# Fitting a helical minibinder to a ricin B lectin domain

A site built largely from loops poses an awkward chemical problem: a binder must cover oily side chains while satisfying the exposed backbone and polar groups between them. Here that site belonged to a ricin B lectin domain-containing protein from Nectriaceae, and the binder was an 85-residue minibinder. All structures and binding effects described here were predicted by computation, not measured.

Target sequence: MIDAQDLNGKTVAFVNFGTNTAIDLSGGHCDPPDGTPCIGWDAVLSENQQWKLVKLRDGPGGLPLFRIQNVKAPGKALDLYNGSSSDNTKITGWSHGSTTNDHQLWYIHPVGEFQNRGNVVMLENYGTNTFVDLYLGGAANGTSVVGWQGSLKALGSHQLWFLKFT

Starting binder: KERILEIIDEIKEYVKENPLNIDTEKLISLLDELESELKKENIDPDSLNEAQAKLEDFVFTPAFLKGAKHGLKDKLAQLFIKLSK

Here is the predicted structure of the unmutated complex.
Amino acid sequence: MIDAQDLNGKTVAFVNFGTNTAIDLSGGHCDPPDGTPCIGWDAVLSENQQWKLVKLRDGPGGLPLFRIQNVKAPGKALDLYNGSSSDNTKITGWSHGSTTNDHQLWYIHPVGEFQNRGNVVMLENYGTNTFVDLYLGGAANGTSVVGWQGSLKALGSHQLWFLKFT
Amino acid sequence: KERILEIIDEIKEYVKENPLNIDTEKLISLLDELESELKKENIDPDSLNEAQAKLEDFVFTPAFLKGAKHGLKDKLAQLFIKLSK
């Protein structure tokens, strides 16, 4: 199983365990407005489905914290809207700067490794301890990607993502 | 090991109680093969890995993912993640 410390600087796609759809910054624009939704979309691994993993620091327990920057829109990062811990909180692309905020700080937890499919991760927000979740496990293009309560012990399929190096 | 066998039994029970648009007989057959390898006094790693690979290949097909419900997908996730450790 991979070590999260080795992910710094890598470019990846996140493909949902239960649907085979990817985390997609909607619209495919290089400079979308802040608050542009992240959605589940057919995993074509276009640049708007690719994310650069930038380690910013170690969090509690020595676990690395990442800003997850969109490759198509490098000025936008995976952002938990308003830093809310409520279930069904939208996840969007949002501008990032020289300082970070808790909305854009993520743990990447390796939770399994598959023989022919690689590593599976969960994505936990530092500020809220909620997880990146594919809304209701929906397979349709445009399904919301949201923050939702979870646990590394419960391993819900909506919150499990194959980590694909690109 | 004992937890992995419990999850296998839970999956078999789940598919009996919840009608799904999947090939349930194939799923049970693959789970039985995996269970048989895990119960051996001397586990053969190659045979165990082959049984696991067959199950993975079946479960991650578009037809299976379309027909499986979230409860089954969650139990399969638990199984595969335990097997990876």
């Amino acid at each position: 199983m991979i070590d999260a410390q080795d992910l710094n600087g890598k470019t990846v796609a996140f493909v949902n365990f239960g649907t085979n759809t990817a985390i997609d910054l909607s619209g495919g624009h290089c400079d979308p407005p802040d608050g542009t939704p992240c959605i589940g979309w057919d995993a074509v691994l276009s640049e708007n489905q690719q994310w650069k993993l930038v380690k910013l620091r170690d969090g509690p327990g020595g676990l690395p914290l990442f800003r997850i920057q969109n490759v198509k829109a490098p000025g936008k990062a995976l952002d938990l809207y308003n830093g809310s811990s409520s279930d069904n909180t939208k996840i969007t692309g949002w501008s990032h700067g020289s300082t970070t905020n808790d909305h854009q700080l993520w743990y990447i937890h390796p939770v399994g490794e598959f023989q022919n499919r690689g590593n599976v991760v969960m994505l936990e927000n530092y500020g809220t301890n909620t997880f990146v979740d594919l809304y209701l496990g929906g397979a349709a293009n445009g399904t919301s990607v949201v923050g939702w309560q979870g646990s590394l012990k419960a391993l819900g399929s909506h919150q499990l993502w194959f980590l694909k190096f690109t | 090991k004992e937890r992995i066998l419990e999850i296998i039994d839970e999956i078999k029970e789940y598919v009996k109680e919840n009608p799904l648009n999947i090939d349930t007989e194939k799923l049970i057959s693959l789970l039985d093969e995996l269970e048989s390898e895990l119960k051996k006094e001397n586990i053969d790693p190659d045979s165990l890995n082959e049984a696991q690979a067959k199950l993975e290949d079946f479960v991650f097909t578009p037809a299976f993912l379309k027909g499986a419900k979230h409860g089954l997908k969650d139990k399969l996730a638990q199984l595969f993640i335990k097997l990876s450790k």

Each design was compared with the working design, meaning the best so far. Mutated residues always belong to the binder, and the partners they touch belong to the target.

## Design 1

The mutations were p.Glu56Ile in helix 3, where glutamate lay against Phe114, and p.Leu65Met in helix 4, where leucine rested on Gly18. The ranking was essentially unchanged, and the starting binder stayed. Ile56 shifted to Gln115 and Arg117, while Met65 still covered Gly18, suggesting an exchange of comparable contacts.

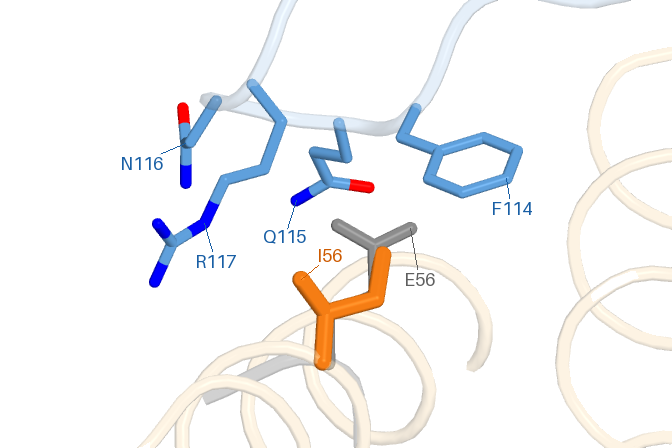
The p.Glu56Ile site beside target Phe114, Gln115, Asn116 and Arg117, with the old side chain gray, the new one orange and target residues blue. The close-ups each come from a single predicted structure, whose polar contacts are dashed; only those that persist from model to model count as bonds in the text.

## Design 2

Helix 5 received p.His70Asp and p.Gln78Val. His70 had touched His158 and hydrogen-bonded to the Leu136 backbone; Gln78 had only grazed Ala154. This pair ranked far higher and became the working design. Asp70 hydrogen-bonded to His158, Val78 merely brushed Leu155, and binder Asp57 gained a hydrogen bond to Asn116. A carboxylate suits a histidine donor, making Asp70 the likelier contributor, although it was not tested alone.

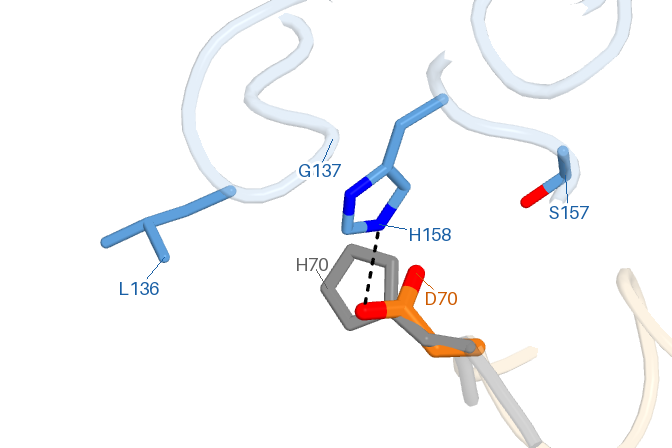
The p.His70Asp site with target Leu136, Gly137, Ser157 and His158.

## Design 3

Next came p.Ala53Leu, at a helix 3 residue touching Gln115, and p.Lys73Phe, at a helix 5 residue that covered Gly18 and bonded to its backbone. The result ranked lower. Phe73 reached Phe17 but could not supply lysine's hydrogen bond. Leu53 still met Gln115, but binder Asn49, Gln52 and Glu56 lost contacts there, possibly through crowding.

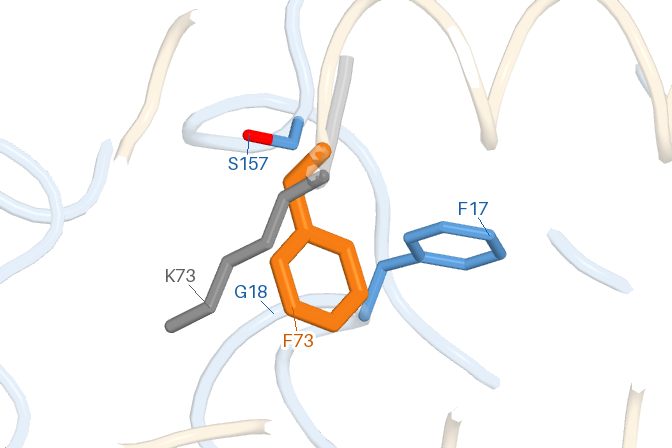
The p.Lys73Phe site with target Phe17, Gly18 and Ser157.

## Design 4

This design paired p.Ala53Gly with p.Ile81Val. Ala53 had touched Gln115, and Ile81, in helix 5, had nestled among Val111, Phe114, Val120, Leu155 and Leu160. It ranked better, and both mutations were carried forward. The Gly53 backbone hydrogen-bonded to Asn116, Val81 retained Val111, Phe114 and Leu155, and binder Glu56 gained the Arg117 backbone. Smaller side chains may have let the helices settle closer.

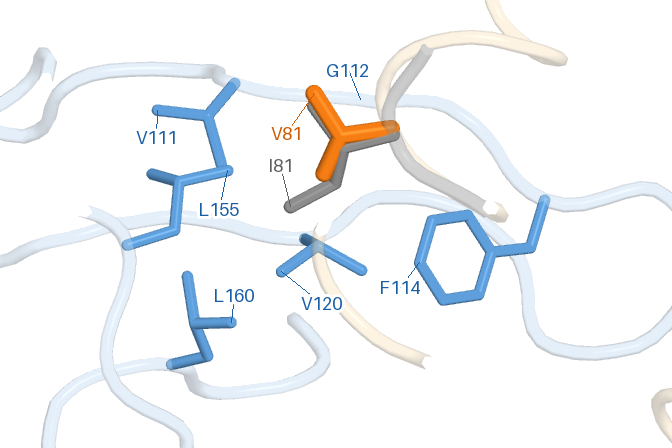
The p.Ile81Val site with target Val111, Gly112, Phe114, Val120, Leu155 and Leu160.

## Design 5

Leu65, lying over Gly18 and Thr19, underwent p.Leu65His, while Ala77, facing Phe17 from helix 5, underwent p.Ala77Leu. The ranking fell sharply. His65 bonded to the Gly18 backbone and Leu77 additionally reached Ser157 and Leu160, but binder Glu56 lost Arg117 and Phe60 lost Phe114. The added bulk perhaps levered helix 3 away.

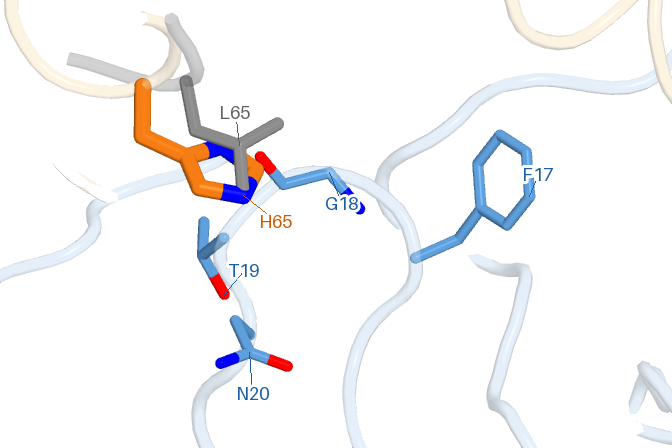
The p.Leu65His site with target Phe17, Gly18, Thr19 and Asn20.

## Design 6

In helix 5, p.Lys73Arg replaced the lysine bonded to Gly18, and p.Leu76Val replaced a leucine that skimmed Phe17. Together they ranked far worse. Arg73 bonded to the backbones of Gly18 and Gly137, and Val76 remained marginal. Binder Gly53 lost Asn116 and Phe80 lost Phe17, so the longer reach may have come with a poorer overall fit.

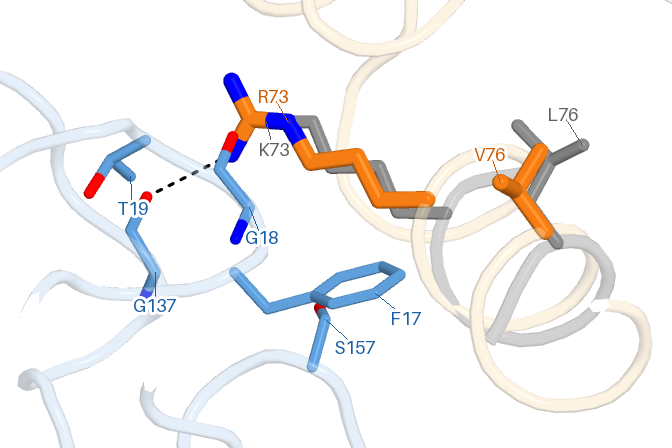
The p.Lys73Arg and p.Leu76Val sites with target Phe17, Gly18, Thr19, Gly137 and Ser157.

## Design 7

An amide and an acid traded places through p.Asn49Asp and p.Asp70Asn. Asn49, in helix 3, had hydrogen-bonded to Gln115, and Asp70 to His158. This version ranked much lower. Both new residues kept those partners, and Asn70 added the Leu136 backbone, while binder Glu56 lost Arg117 and Val81 lost Phe114. Charge placement may therefore matter beyond hydrogen bonding alone.

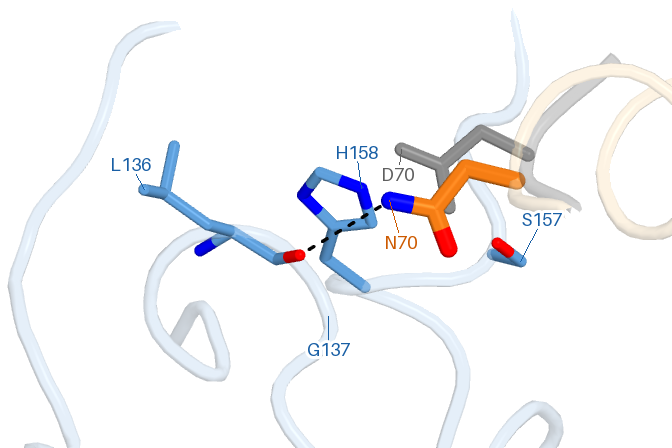
The p.Asp70Asn site with target Leu136, Gly137, Ser157 and His158.

## Design 8

Here p.Asn49Asp, at the Gln115 contact, accompanied p.Phe80Tyr, at a helix 5 ring touching Phe17 and Phe114. A far worse ranking followed. Tyr80 kept only Phe114, and Asp49 held Gln115 only through a backbone hydrogen bond. A hydroxyl may sit poorly in this aromatic patch, though Asp49 could equally be responsible.

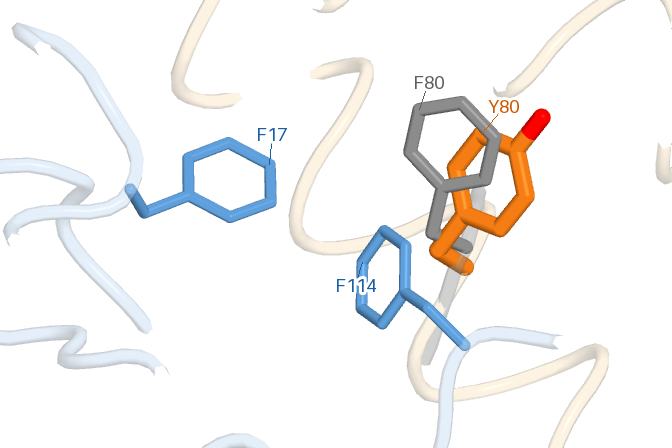
The p.Phe80Tyr site with target Phe17 and Phe114.

## Design 9

The pair p.Leu65Asn and p.Asp70His altered the cover over Gly18 and Thr19 and the partner of His158. It ranked far below the working design. Asn65 touched only Thr19, and His70 made no lasting target contact. Either loss could plausibly have weakened predicted binding.

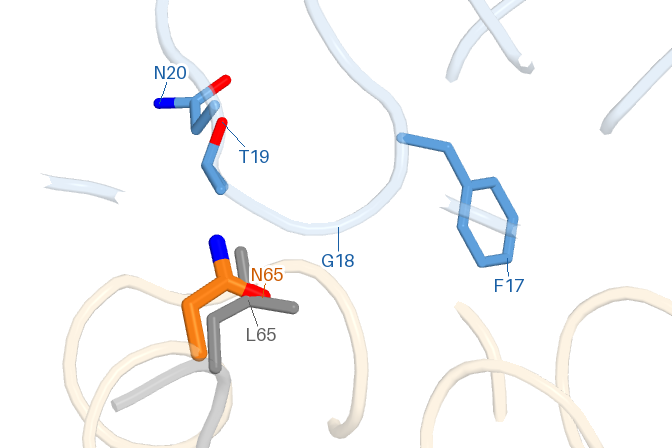
The p.Leu65Asn site with target Phe17, Gly18, Thr19 and Asn20.

## Design 10

Helix 3 took p.Gln52Leu and p.Glu56Asp. Gln52 had leaned on Gln115, while Glu56 had touched Phe114 and bonded to the backbone of Gln115, Asn116 and Arg117. The design ranked much worse. Leu52 scarcely reached Gln115, and Asp56 formed a salt bridge with Arg117 but lost the backbone bonds. Aspartate was probably too short to serve that loop.

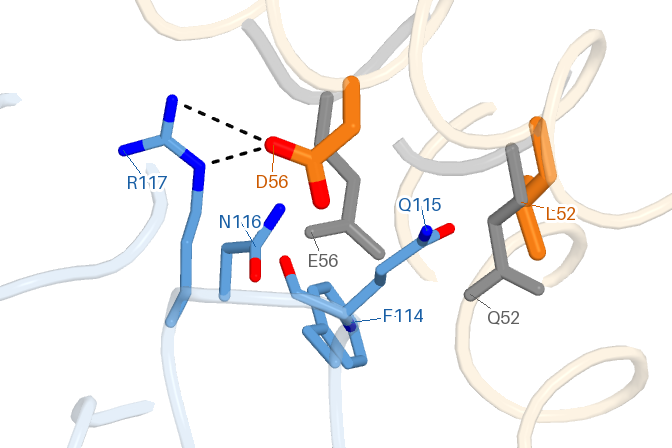
The p.Glu56Asp and p.Gln52Leu sites with target Phe114, Gln115, Asn116 and Arg117.

## Design 11

The helix 5 mutations were p.Leu76Met, at the fringe of Phe17, and p.Ser84Thr, against Gly112 and Glu113. They ranked far lower. Both new residues kept the old contacts, although binder Glu56 lost Arg117 and Val81 lost Phe114. The local contacts offered no clear explanation.

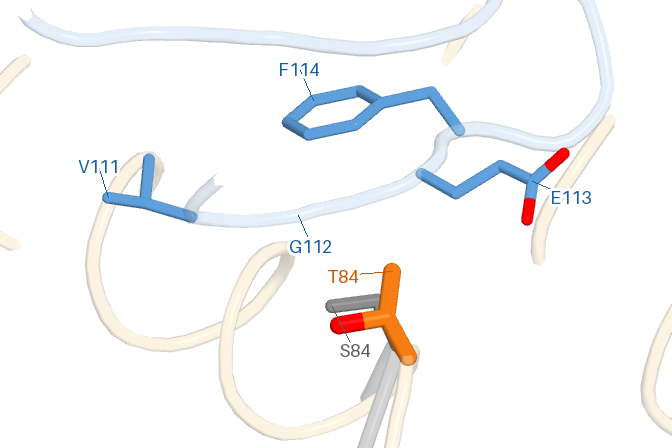
The p.Ser84Thr site with target Val111, Gly112, Glu113 and Phe114.

## Design 12

Starting residues returned through p.Asp70His, at the His158 contact, and p.Val81Ile, against Val111, Phe114 and Leu155. The ranking dropped steeply. His70 turned to Leu136 and Gly137, abandoning His158, and Ile81 exchanged Phe114 for Leu160. This supported the value of Asp70, Val81 or both, without separating them.

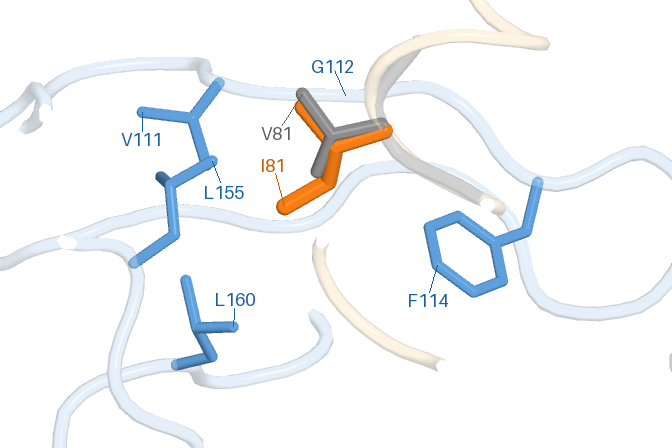
The p.Val81Ile site with target Val111, Gly112, Phe114, Leu155 and Leu160.

## Design 13

A loop residue with no persistent target contact underwent p.Ile43Ser, alongside p.Gln52Thr at the Gln115 contact. This combination ranked higher and became the working design. Ser43 stayed off the target and Thr52 still rested on Gln115, so the contacts did not account for the gain.

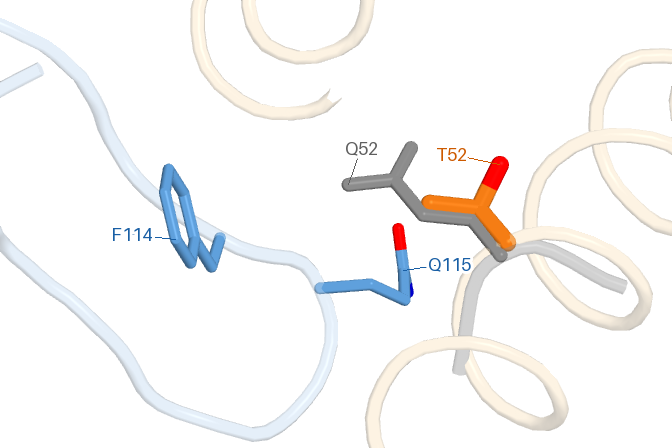
The p.Gln52Thr site with target Phe114 and Gln115.

## Design 14

The mutations were p.Phe60Leu and p.Asp74Leu. Phe60, in helix 3, had sat among Phe17, Phe114, Arg117 and Phe162; Asp74, in helix 5, had bonded to the Ser157 side chain and backbone. The outcome was a far worse ranking. Leu60 gained a backbone bond to Arg117 but lost Phe162, and Leu74 only brushed Leu155 and Ser157. Reduced aromatic packing and lost polar pairing were both plausible causes.

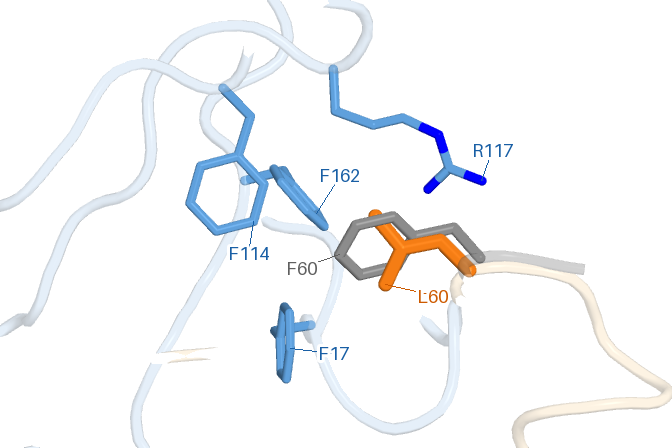
The p.Phe60Leu site with target Phe17, Phe114, Arg117 and Phe162.

## Design 15

This time p.Leu76Met, at the edge of Phe17, came with p.Ser84Asp, beside Gly112 and Glu113. The pair ranked lower. Met76 remained peripheral, Asp84 bonded to the Glu113 backbone but left Gly112, and binder Phe80 lost Phe17. Serine may fit this spot better than larger residues, but Met76 accompanied both substitutions at 84 and could explain either result.

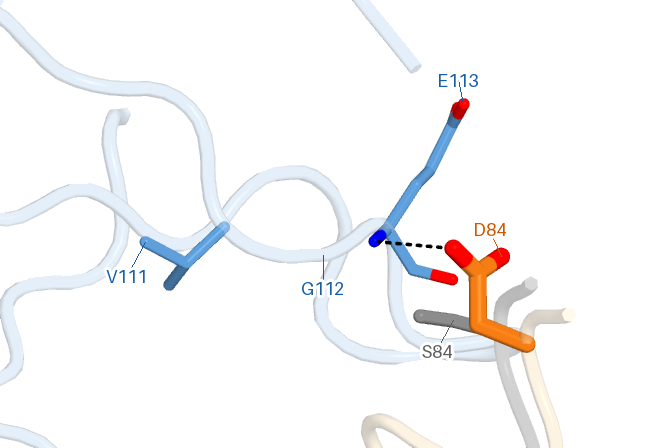
The p.Ser84Asp site with target Val111, Gly112 and Glu113.

## Design 16

Glu56, bonded along the backbone from Gln115 to Arg117, underwent p.Glu56Asn, and Lys73, bonded to Gly18, underwent p.Lys73Arg. This design ranked far worse. Arg73 again added Gly137, but Asn56 held only the Gln115 backbone, and binder Gly53 and Asp57 lost Asn116. A shorter side chain at 56 probably loosened the loop's hydrogen-bond network, though Arg73 may have shared the blame.

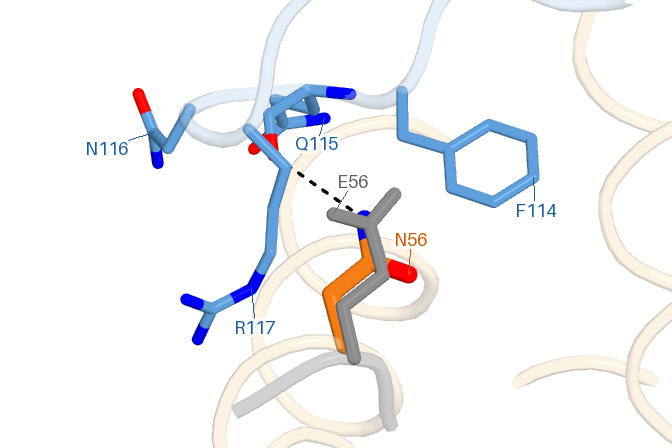
The p.Glu56Asn site with target Phe114, Gln115, Asn116 and Arg117.

## The resulting binder

Design 13 was the overall best, ranking far higher than the start, with a confidently predicted interface. It carried p.Ile43Ser, p.Gln52Thr, p.Ala53Gly, p.His70Asp, p.Gln78Val and p.Ile81Val.

Final binder: KERILEIIDEIKEYVKENPLNIDTEKLISLLDELESELKKENSDPDSLNEATGKLEDFVFTPAFLKGAKDGLKDKLAVLFVKLSK

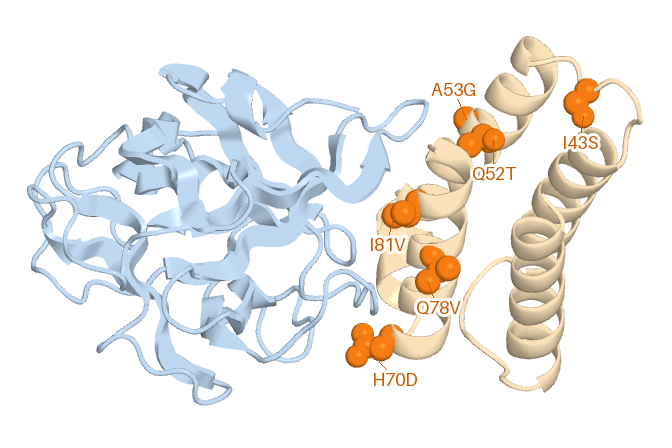
The whole final complex, with the target pale blue, the binder pale orange and side chains differing from the start as orange spheres.

## What this target wants

Because mutations came in pairs, single-position preferences remain inferences. The predictions favored a nonpolar center, with binder Phe60 and Phe80 against target Phe17 and Phe114, small Ala77 beside Phe17, and compact Val81 against Val111 and Leu155. Leu65 covered Gly18 and Thr19, and methionine appeared tolerable there.

Around that center, they favored binder Asp70 for target His158, Asp74 for Ser157 and Lys73 for the Gly18 backbone. Along the target's Gln115 to Arg117 loop, they favored Asn49, Thr52, a minimal Gly53 and the reach of Glu56, with Asp57 bonded to Asn116. Isoleucine at 56 was tolerated, but only before that network had formed.

The predictions argued against extra bulk at binder positions 53, 73, 77 and 84, shorter polar residues at 56, polar replacements at 65, and removing the acids at 70 and 74. A new local contact was often accompanied by losses elsewhere, so the fit of the whole interface was the better guide.